Interviewer: The target is bL17, a protein of the large ribosomal subunit from Dehalococcoides mccartyi.

Its sequence: MRHKVSGRRFDRPTGQRMSLYRNLVTDLLNYEEITISEPRAKEIRSMAEKMITLGKKGTLASRRRALAFVYMPGIVEKVFEDLSKRYAERPGGYTRMTKLGPRQGDGAEMVKLELIK

The starting minibinder, 94 residues long: EEVELETVPAPGDHDDLIIAVAKNVIVFIFPLDGGSFLLFIVVRDEDSDNEKVFLMRRSAQPETPEEVIEAIEDSGDVSESVIEVVRKYLEENQ

Predicted starting complex, target first:
């Protein structure tokens, strides 16, 4: 429960609009697969992979920085305790993008973005 | 204001994530395809869990750090401490 204008709270721009990237990255790390437009997938793919790289560094500072972006401690724990180990021997490319073709309506190119394995 | 920098490599990608950390501010600089980048700036209130988030997309055209800083300043929503964090990033990654 958040107050926008009173007490010690900052006003959140358009509520949660700026958290779109945070939500998509968090969802990919959590569910390990999402369906989104191709331009969006390219952006968040890189962001998610960099969060996994933070987990591979494994320092307290890296964990704090990942928490600042992801903001969900349970997902950050998954990154640092599971995903980092899962991809420890892979130098990069922890995700795969599969084209699904244009969406009906607006014709947006859709993809499935998923963590490998 | 003291600023700490961290570089997060992405082998297989050509560009690293840069994270700049100051007292109440964390700046994530994500390189994008085509040489542009996305600045994700998180400002936190010391007394609460509230945060204010700024998102700014920049071209990789041959622009000086001063031009980027001017654009941030013209937004009117970014504090001087945040501007200093971004300025340091741009100076470190010329």
């Amino acid at each position: 429960m958040r107050h926008k204008v009173s007490g010690r709270r900052f006003d959140r721009p358009t509520g949660q609009r700026m958290s779109l990237y945070r939500n998509l990255v968090t969802d990919l790390l959590n569910y390990e697969e999402i369906t989104i437009s191709e331009p969006r997938a390219k952006e968040i793919r890189s962001m998610a992979e960099k969060m996994i790289t933070l987990g591979k560094k494994g320092t307290l500072a890296s964990r704090r920085r990942a928490l600042a972006f992801v903001y969900m401690p349970g997902i950050v724990e998954k990154v640092f305790e599971d995903l980092s180990k899962r991809y420890a021997e892979r130098p990069g490319g922890y995700t795969r993008m599969t084209k699904l073709g244009p969406r009906q309506g607006d014709g947006a190119e859709m993809v499935k973005l998923e963590l490998i394995k | 204001e003291e600023v700490e920098l961290e570089t997060v490599p992405a082998p297989g990608d050509h560009d690293d994530l840069i994270i700049a950390v100051a007292k109440n501010v964390i700046v994530f600089i994500f390189p994008l395809d085509g040489g542009s980048f996305l600045l994700f700036i998180v400002v936190r209130d010391e007394d609460s869990d509230n945060e204010k988030v700024f998102l700014m997309r920049r071209s990789a055209q041959p622009e000086t750090p001063e031009e980027v800083i001017e654009a941030i300043e013209d937004s009117g929503d970014v504090s001087e401490s945040v501007i200093e964090v971004v300025r340091k990033y741009l100076e470190e990654n010329q």

What is the site like?

Designer: It is largely helical and basic. Binder strands cover target Tyr21, Met47, Leu54 and Phe69, while glutamates pair with target Arg22, Lys57 and Arg65. However plausible, all structures and binding effects here are computed, not measured.

Interviewer: The first mutant combines V21E and S59E. Binder Val21 rests against target Arg65, and Ser59 has no stable contact. Gain, loss or neutral?

Designer: A predicted loss. No reliable pose emerges to explain it, and the start remains the working design.

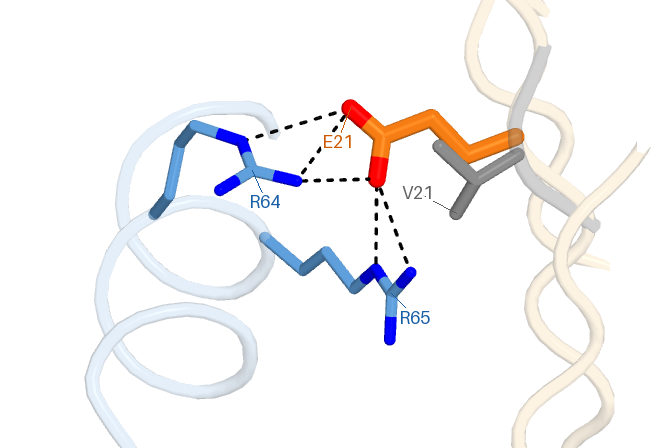
V21E near target Arg64 and Arg65, with the old side chain overlaid in gray, the new one orange and target residues blue. Each close-up shows one of several predicted models, with close polar atoms joined by dashes; the text follows the consensus of the predictions, so the two can differ.

Interviewer: Binder Ile19 lies against target Leu54 and Arg65, and Lys52 grazes target Phe10. Does I19E with K52I gain or lose affinity?

Designer: It loses predicted affinity, with no dependable pose. A charge beside target Leu54 may be costly, though neither substitution is isolated.

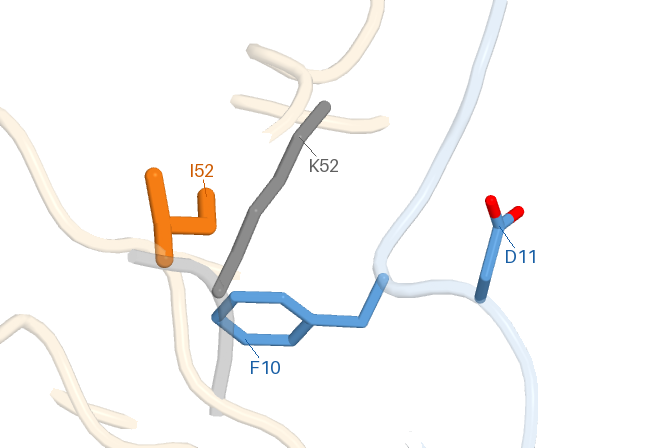
K52I with target Phe10 and Asp11.

Interviewer: What happens with V8I, P11L, R44A and S48Q? Binder Val8 touches target Lys50, Thr53 and Leu54, Pro11 skims the target's Gly92 loop, and the others lack steady partners.

Designer: Predicted binding stays about level, so none is kept. In a shifted pose, Leu11 meets target Pro91 and Tyr94 while Ile8 misses target Lys50, perhaps an even trade.

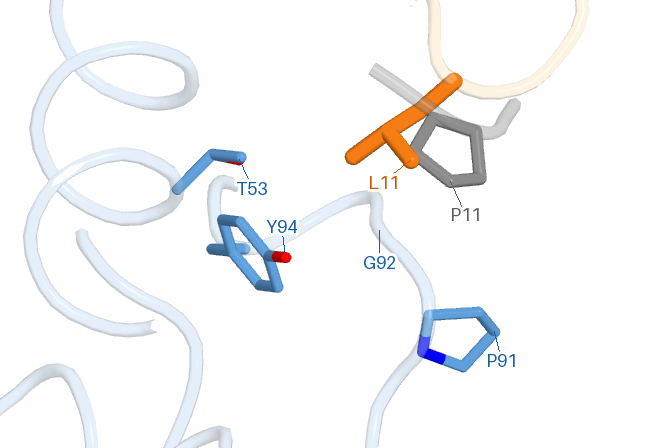
P11L with target Thr53, Pro91, Gly92 and Tyr94.

Interviewer: I19D changes the contact with target Leu54 and Arg65, and F40I removes a ring from target Arg22 and Phe69. How would you label the pair?

Designer: A large predicted loss, without a trustworthy pose. Both substitutions plausibly erode the central hydrophobic packing.

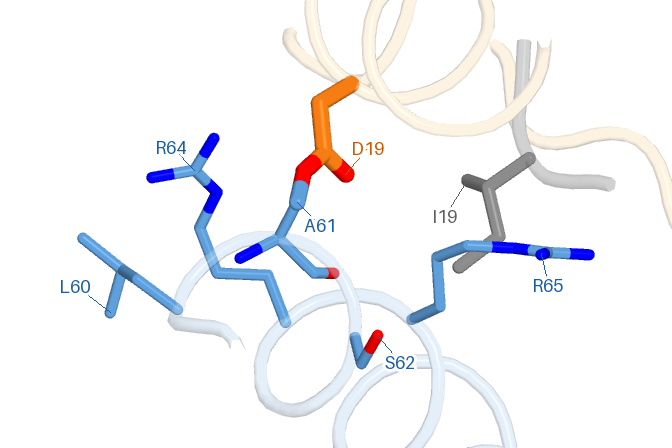
I19D near target Ser62, Arg64 and Arg65.

Interviewer: S48W and N50W replace binder loop residues with no lasting target contact. Does affinity rise or fall?

Designer: It is predicted to fall sharply, and the pose is uncertain. Two bulky rings might distort a loop suited to small or polar residues.

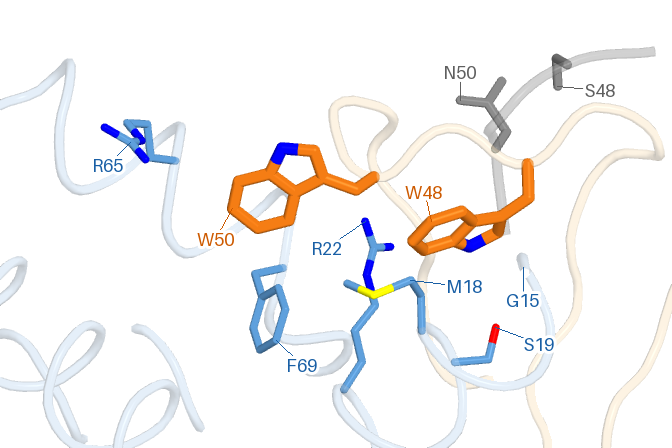
S48W and N50W with target Met18, Arg22 and Phe69.

Interviewer: What about N50E with R57M? Neither original residue holds on to the target.

Designer: Predicted binding improves, and this becomes the working design. The pose shifts, bringing Met57 onto target Phe10 and binder Ala10 against target Glu49, while Glu50 stays free. Hydrophobic contact and a more negative binder could both suit this basic target.

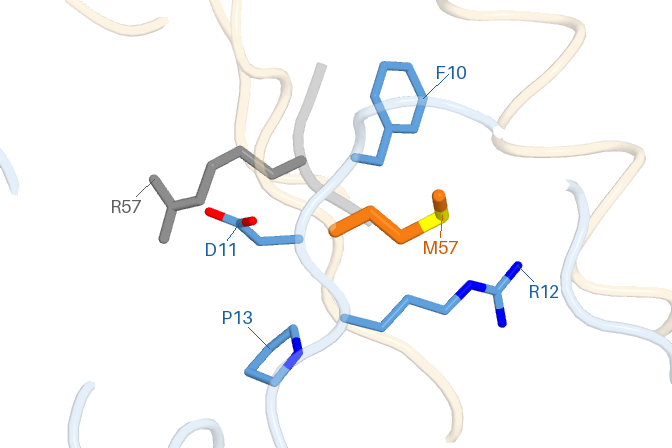
R57M with target Phe10, Asp11 and Arg12.

Interviewer: Label the mutant V21E, E51P, M56I and S59E. Beforehand, Val21 touches target Arg65, Glu51 brushes target Tyr71, Met56 meets target Tyr21, and Ser59 is free.

Designer: A modelled loss. Glu21 pairs with target Arg64 and Arg65, while Pro51, Ile56 and Glu59 meet target Tyr71, Phe10 and His3 respectively. But the binder shifts, and its Val8 and Pro9 lose target Lys50 and Thr53, which may outweigh those additions.

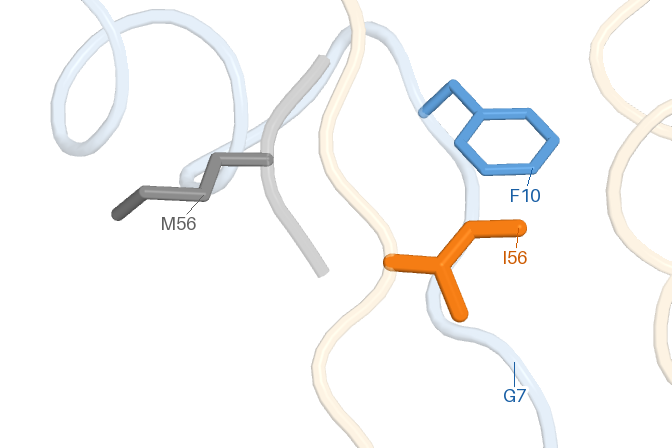
M56I with target Gly7 and Phe10.

Interviewer: Now V21E and S59E come with K52D, replacing a lysine with no regular partner. Is affinity gained or lost?

Designer: The predicted gain is large, and all three join the working design. In a shifted pose, Glu21 forms salt bridges with target Arg64 and Arg65, Glu59 hydrogen-bonds to target Ser19, and Asp52 grazes target Arg64 and Leu67. Charge complementarity probably helps, but these same glutamates appear in two losing mutants, so their value seems to depend on context.

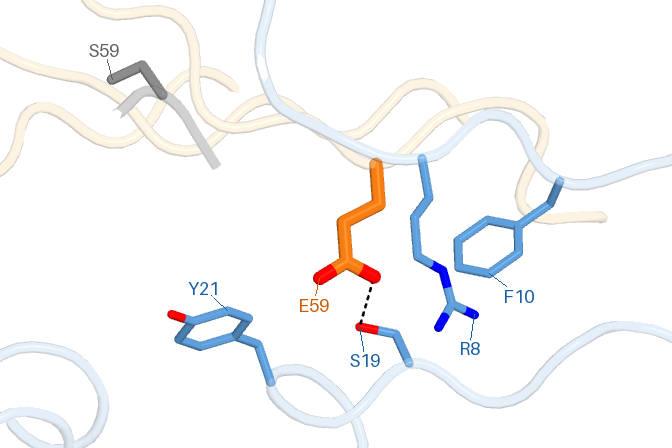
S59E with target Arg8, Phe10, Ser19 and Tyr21.

Interviewer: What follows from A10D, M56F, M57Y and E59S? Ala10 touches target Glu49 and Lys50, Met56 meets target Arg22, Met57 skims target Arg9 and Arg12, and Glu59 bonds to target Ser19.

Designer: Binding is expected to deteriorate badly. Asp10 pairs with target Lys50, and the other three meet the target's N-terminal stretch. However, binder Pro9 and Pro11 lose target Thr53 and Gly93, so the new pose may seat that loop poorly.

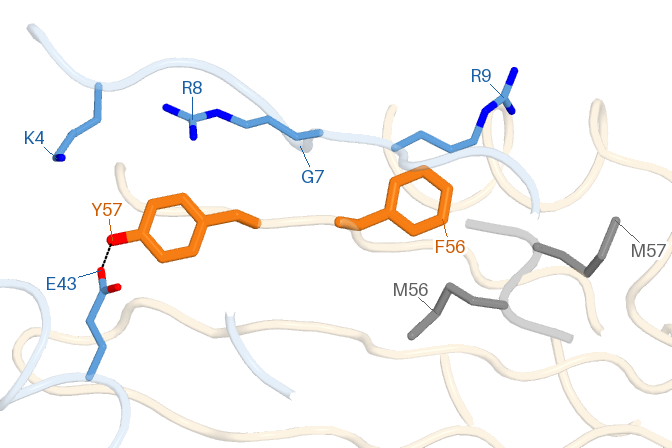
M56F and M57Y with target Gly7, Arg8, Arg9 and Glu43.

Interviewer: Take V8L, I26E, A71K and S75Y. Val8 sits on target Lys50, Thr53 and Leu54, Ile26 on target Arg65, Ala71 is free, and Ser75 has a backbone hydrogen bond with target Arg9. Gain, loss or neutral?

Designer: A large predicted loss, with no credible pose. Crowding at position 8 or lost packing at 26 might contribute, but the cause is unresolved.

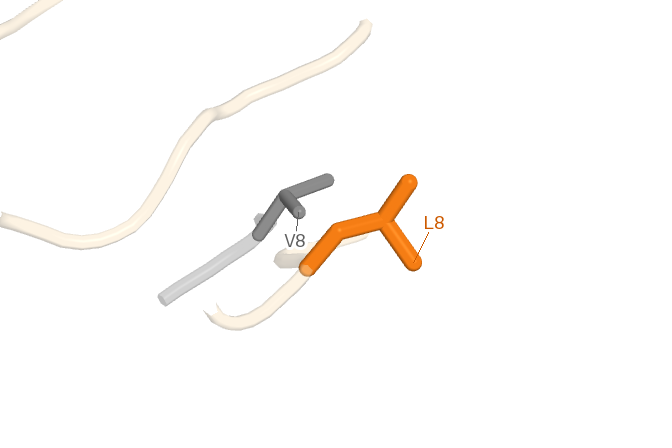
V8L, with no target residue near enough to draw.

Interviewer: Binder Asp15 has a backbone hydrogen bond with target Lys50, and Met57 lightly touches target Arg9 and Arg12. Does D15N with M57R raise or lower affinity?

Designer: It lowers predicted affinity greatly. Asn15 keeps the bond, but the pose shifts and Arg57 lies against target Arg9 and Phe10. Repulsion between the arginines is a plausible cost in this pose.

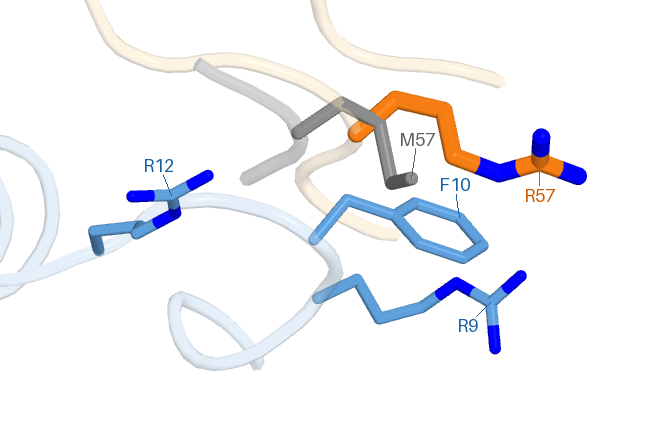
M57R with target Arg9, Phe10 and Arg12.

Interviewer: What if M57R comes with R58G and D77Y, at two positions lacking steady target contacts?

Designer: Modelled binding stays roughly level, so the working design stands. The binder moves, Arg57 pairs with target Asp11, and Tyr77 hydrogen-bonds to target Gly7, Arg8 and Asp11. These surroundings may accommodate the arginine better.

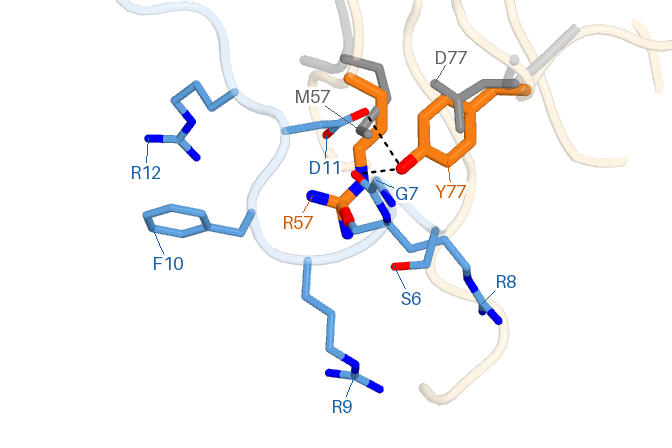
M57R and D77Y with target Gly7, Arg8 and Asp11.

Interviewer: Classify E4R, D13N, A60H and D74E. Glu4 pairs with target Arg65, Asp13 engages target Ser46 and Lys50, and the others have no firm contact.

Designer: A predicted loss. Arg4 faces the like charge of target Arg65, Asn13 disengages, and His60 and Glu74 only brush the target. In the shifted pose, binder Glu21 also loses target Arg64. The missing salt bridges are the likely cause.

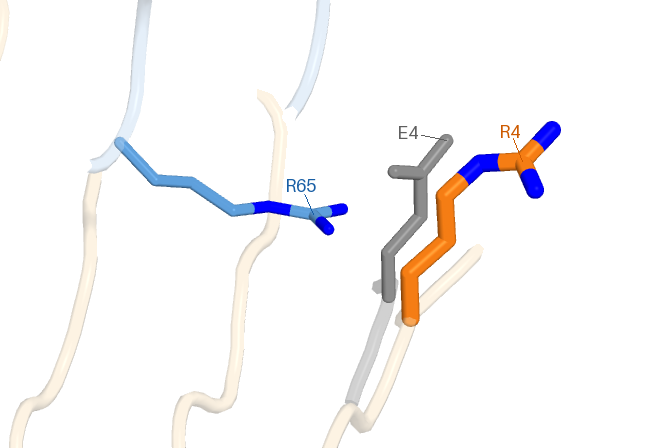
E4R with target Arg65.

Interviewer: Next, F28L, V42A and R44K accompany M57R. Phe28 covers target Arg65, Ala68 and Phe69, Val42 grazes target Ala68, and Arg44 lies near target Arg64. More affinity or less?

Designer: Far less is predicted, with no reliable pose. Shrinking Phe28 and Val42 may hollow out the interface, though no single substitution can be blamed.

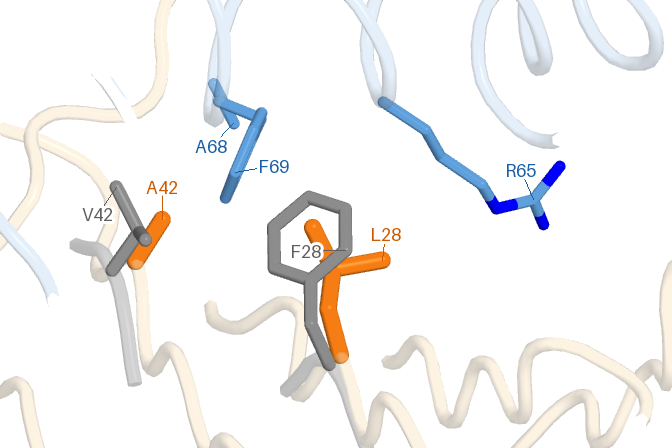
F28L and V42A with target Arg65, Ala68 and Phe69.

Interviewer: What happens with D15N, V53K, M57R and R58G? Asp15 bonds to target Lys50, Met57 skims target Arg9 and Arg12, and Val53 and Arg58 are unengaged.

Designer: Predicted binding improves slightly, and all four are kept. Asn15 retains the backbone bond, Lys53 brushes target Gln16, and Arg57 and Gly58 graze target Phe10, which binder Ser75 now rests against. Arg57 avoids a loss only alongside R58G, so removing the neighbouring charge may help, but other substitutions always accompany the pair.

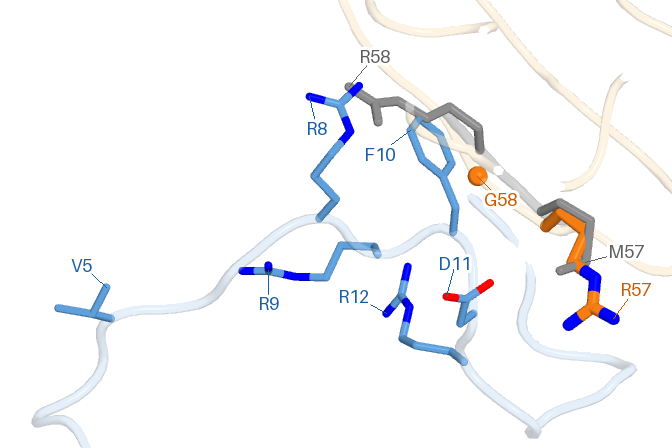
M57R and R58G with target Arg9, Phe10, Asp11 and Arg12.

Interviewer: Which design ranks highest overall?

Designer: That mutant, whose predicted binding is far better than the start's, with a confidently modelled interface. It carries D15N, V21E, N50E, K52D, V53K, R58G and S59E, with position 57 back to arginine.

Its sequence: EEVELETVPAPGDHNDLIIAEAKNVIVFIFPLDGGSFLLFIVVRDEDSDEEDKFLMRGEAQPETPEEVIEAIEDSGDVSESVIEVVRKYLEENQ

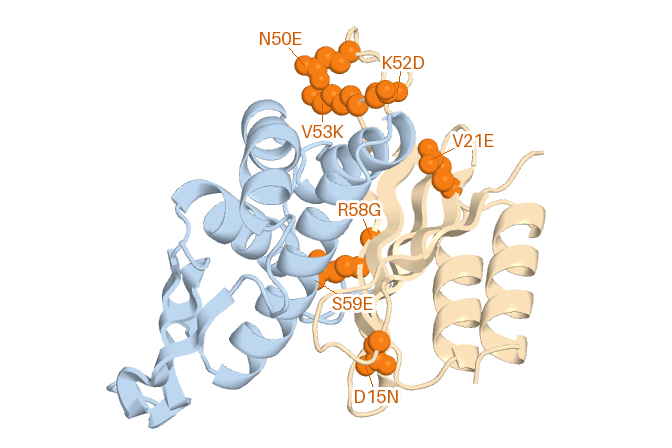
The final complex, target pale blue and binder pale orange, with side chains that differ from the start as orange spheres.

Interviewer: What does this target want from a binder?

Designer: The predictions favor a hydrophobic centre: aliphatic Val8 and Ile19 against target Leu54, Ile26 along target Arg65, and Leu38 with aromatic Phe28, Phe30 and Phe40 across target Tyr21, Met47 and Phe69. Around it they favor acids, with Glu4, Glu6, Asp13 and Glu21 meeting the target's Lys50, Lys57, Arg64 and Arg65, and Glu59 bonding to target Ser19. Glu21 and Glu59 pay off here only alongside Asp52.

They disfavor mutants that charge binder position 19, shrink the central rings, strip acids from 4 and 13, put tryptophans at 48 and 50, or unseat the Pro9 loop. Since substitutions always come in groups, each preference remains an inference.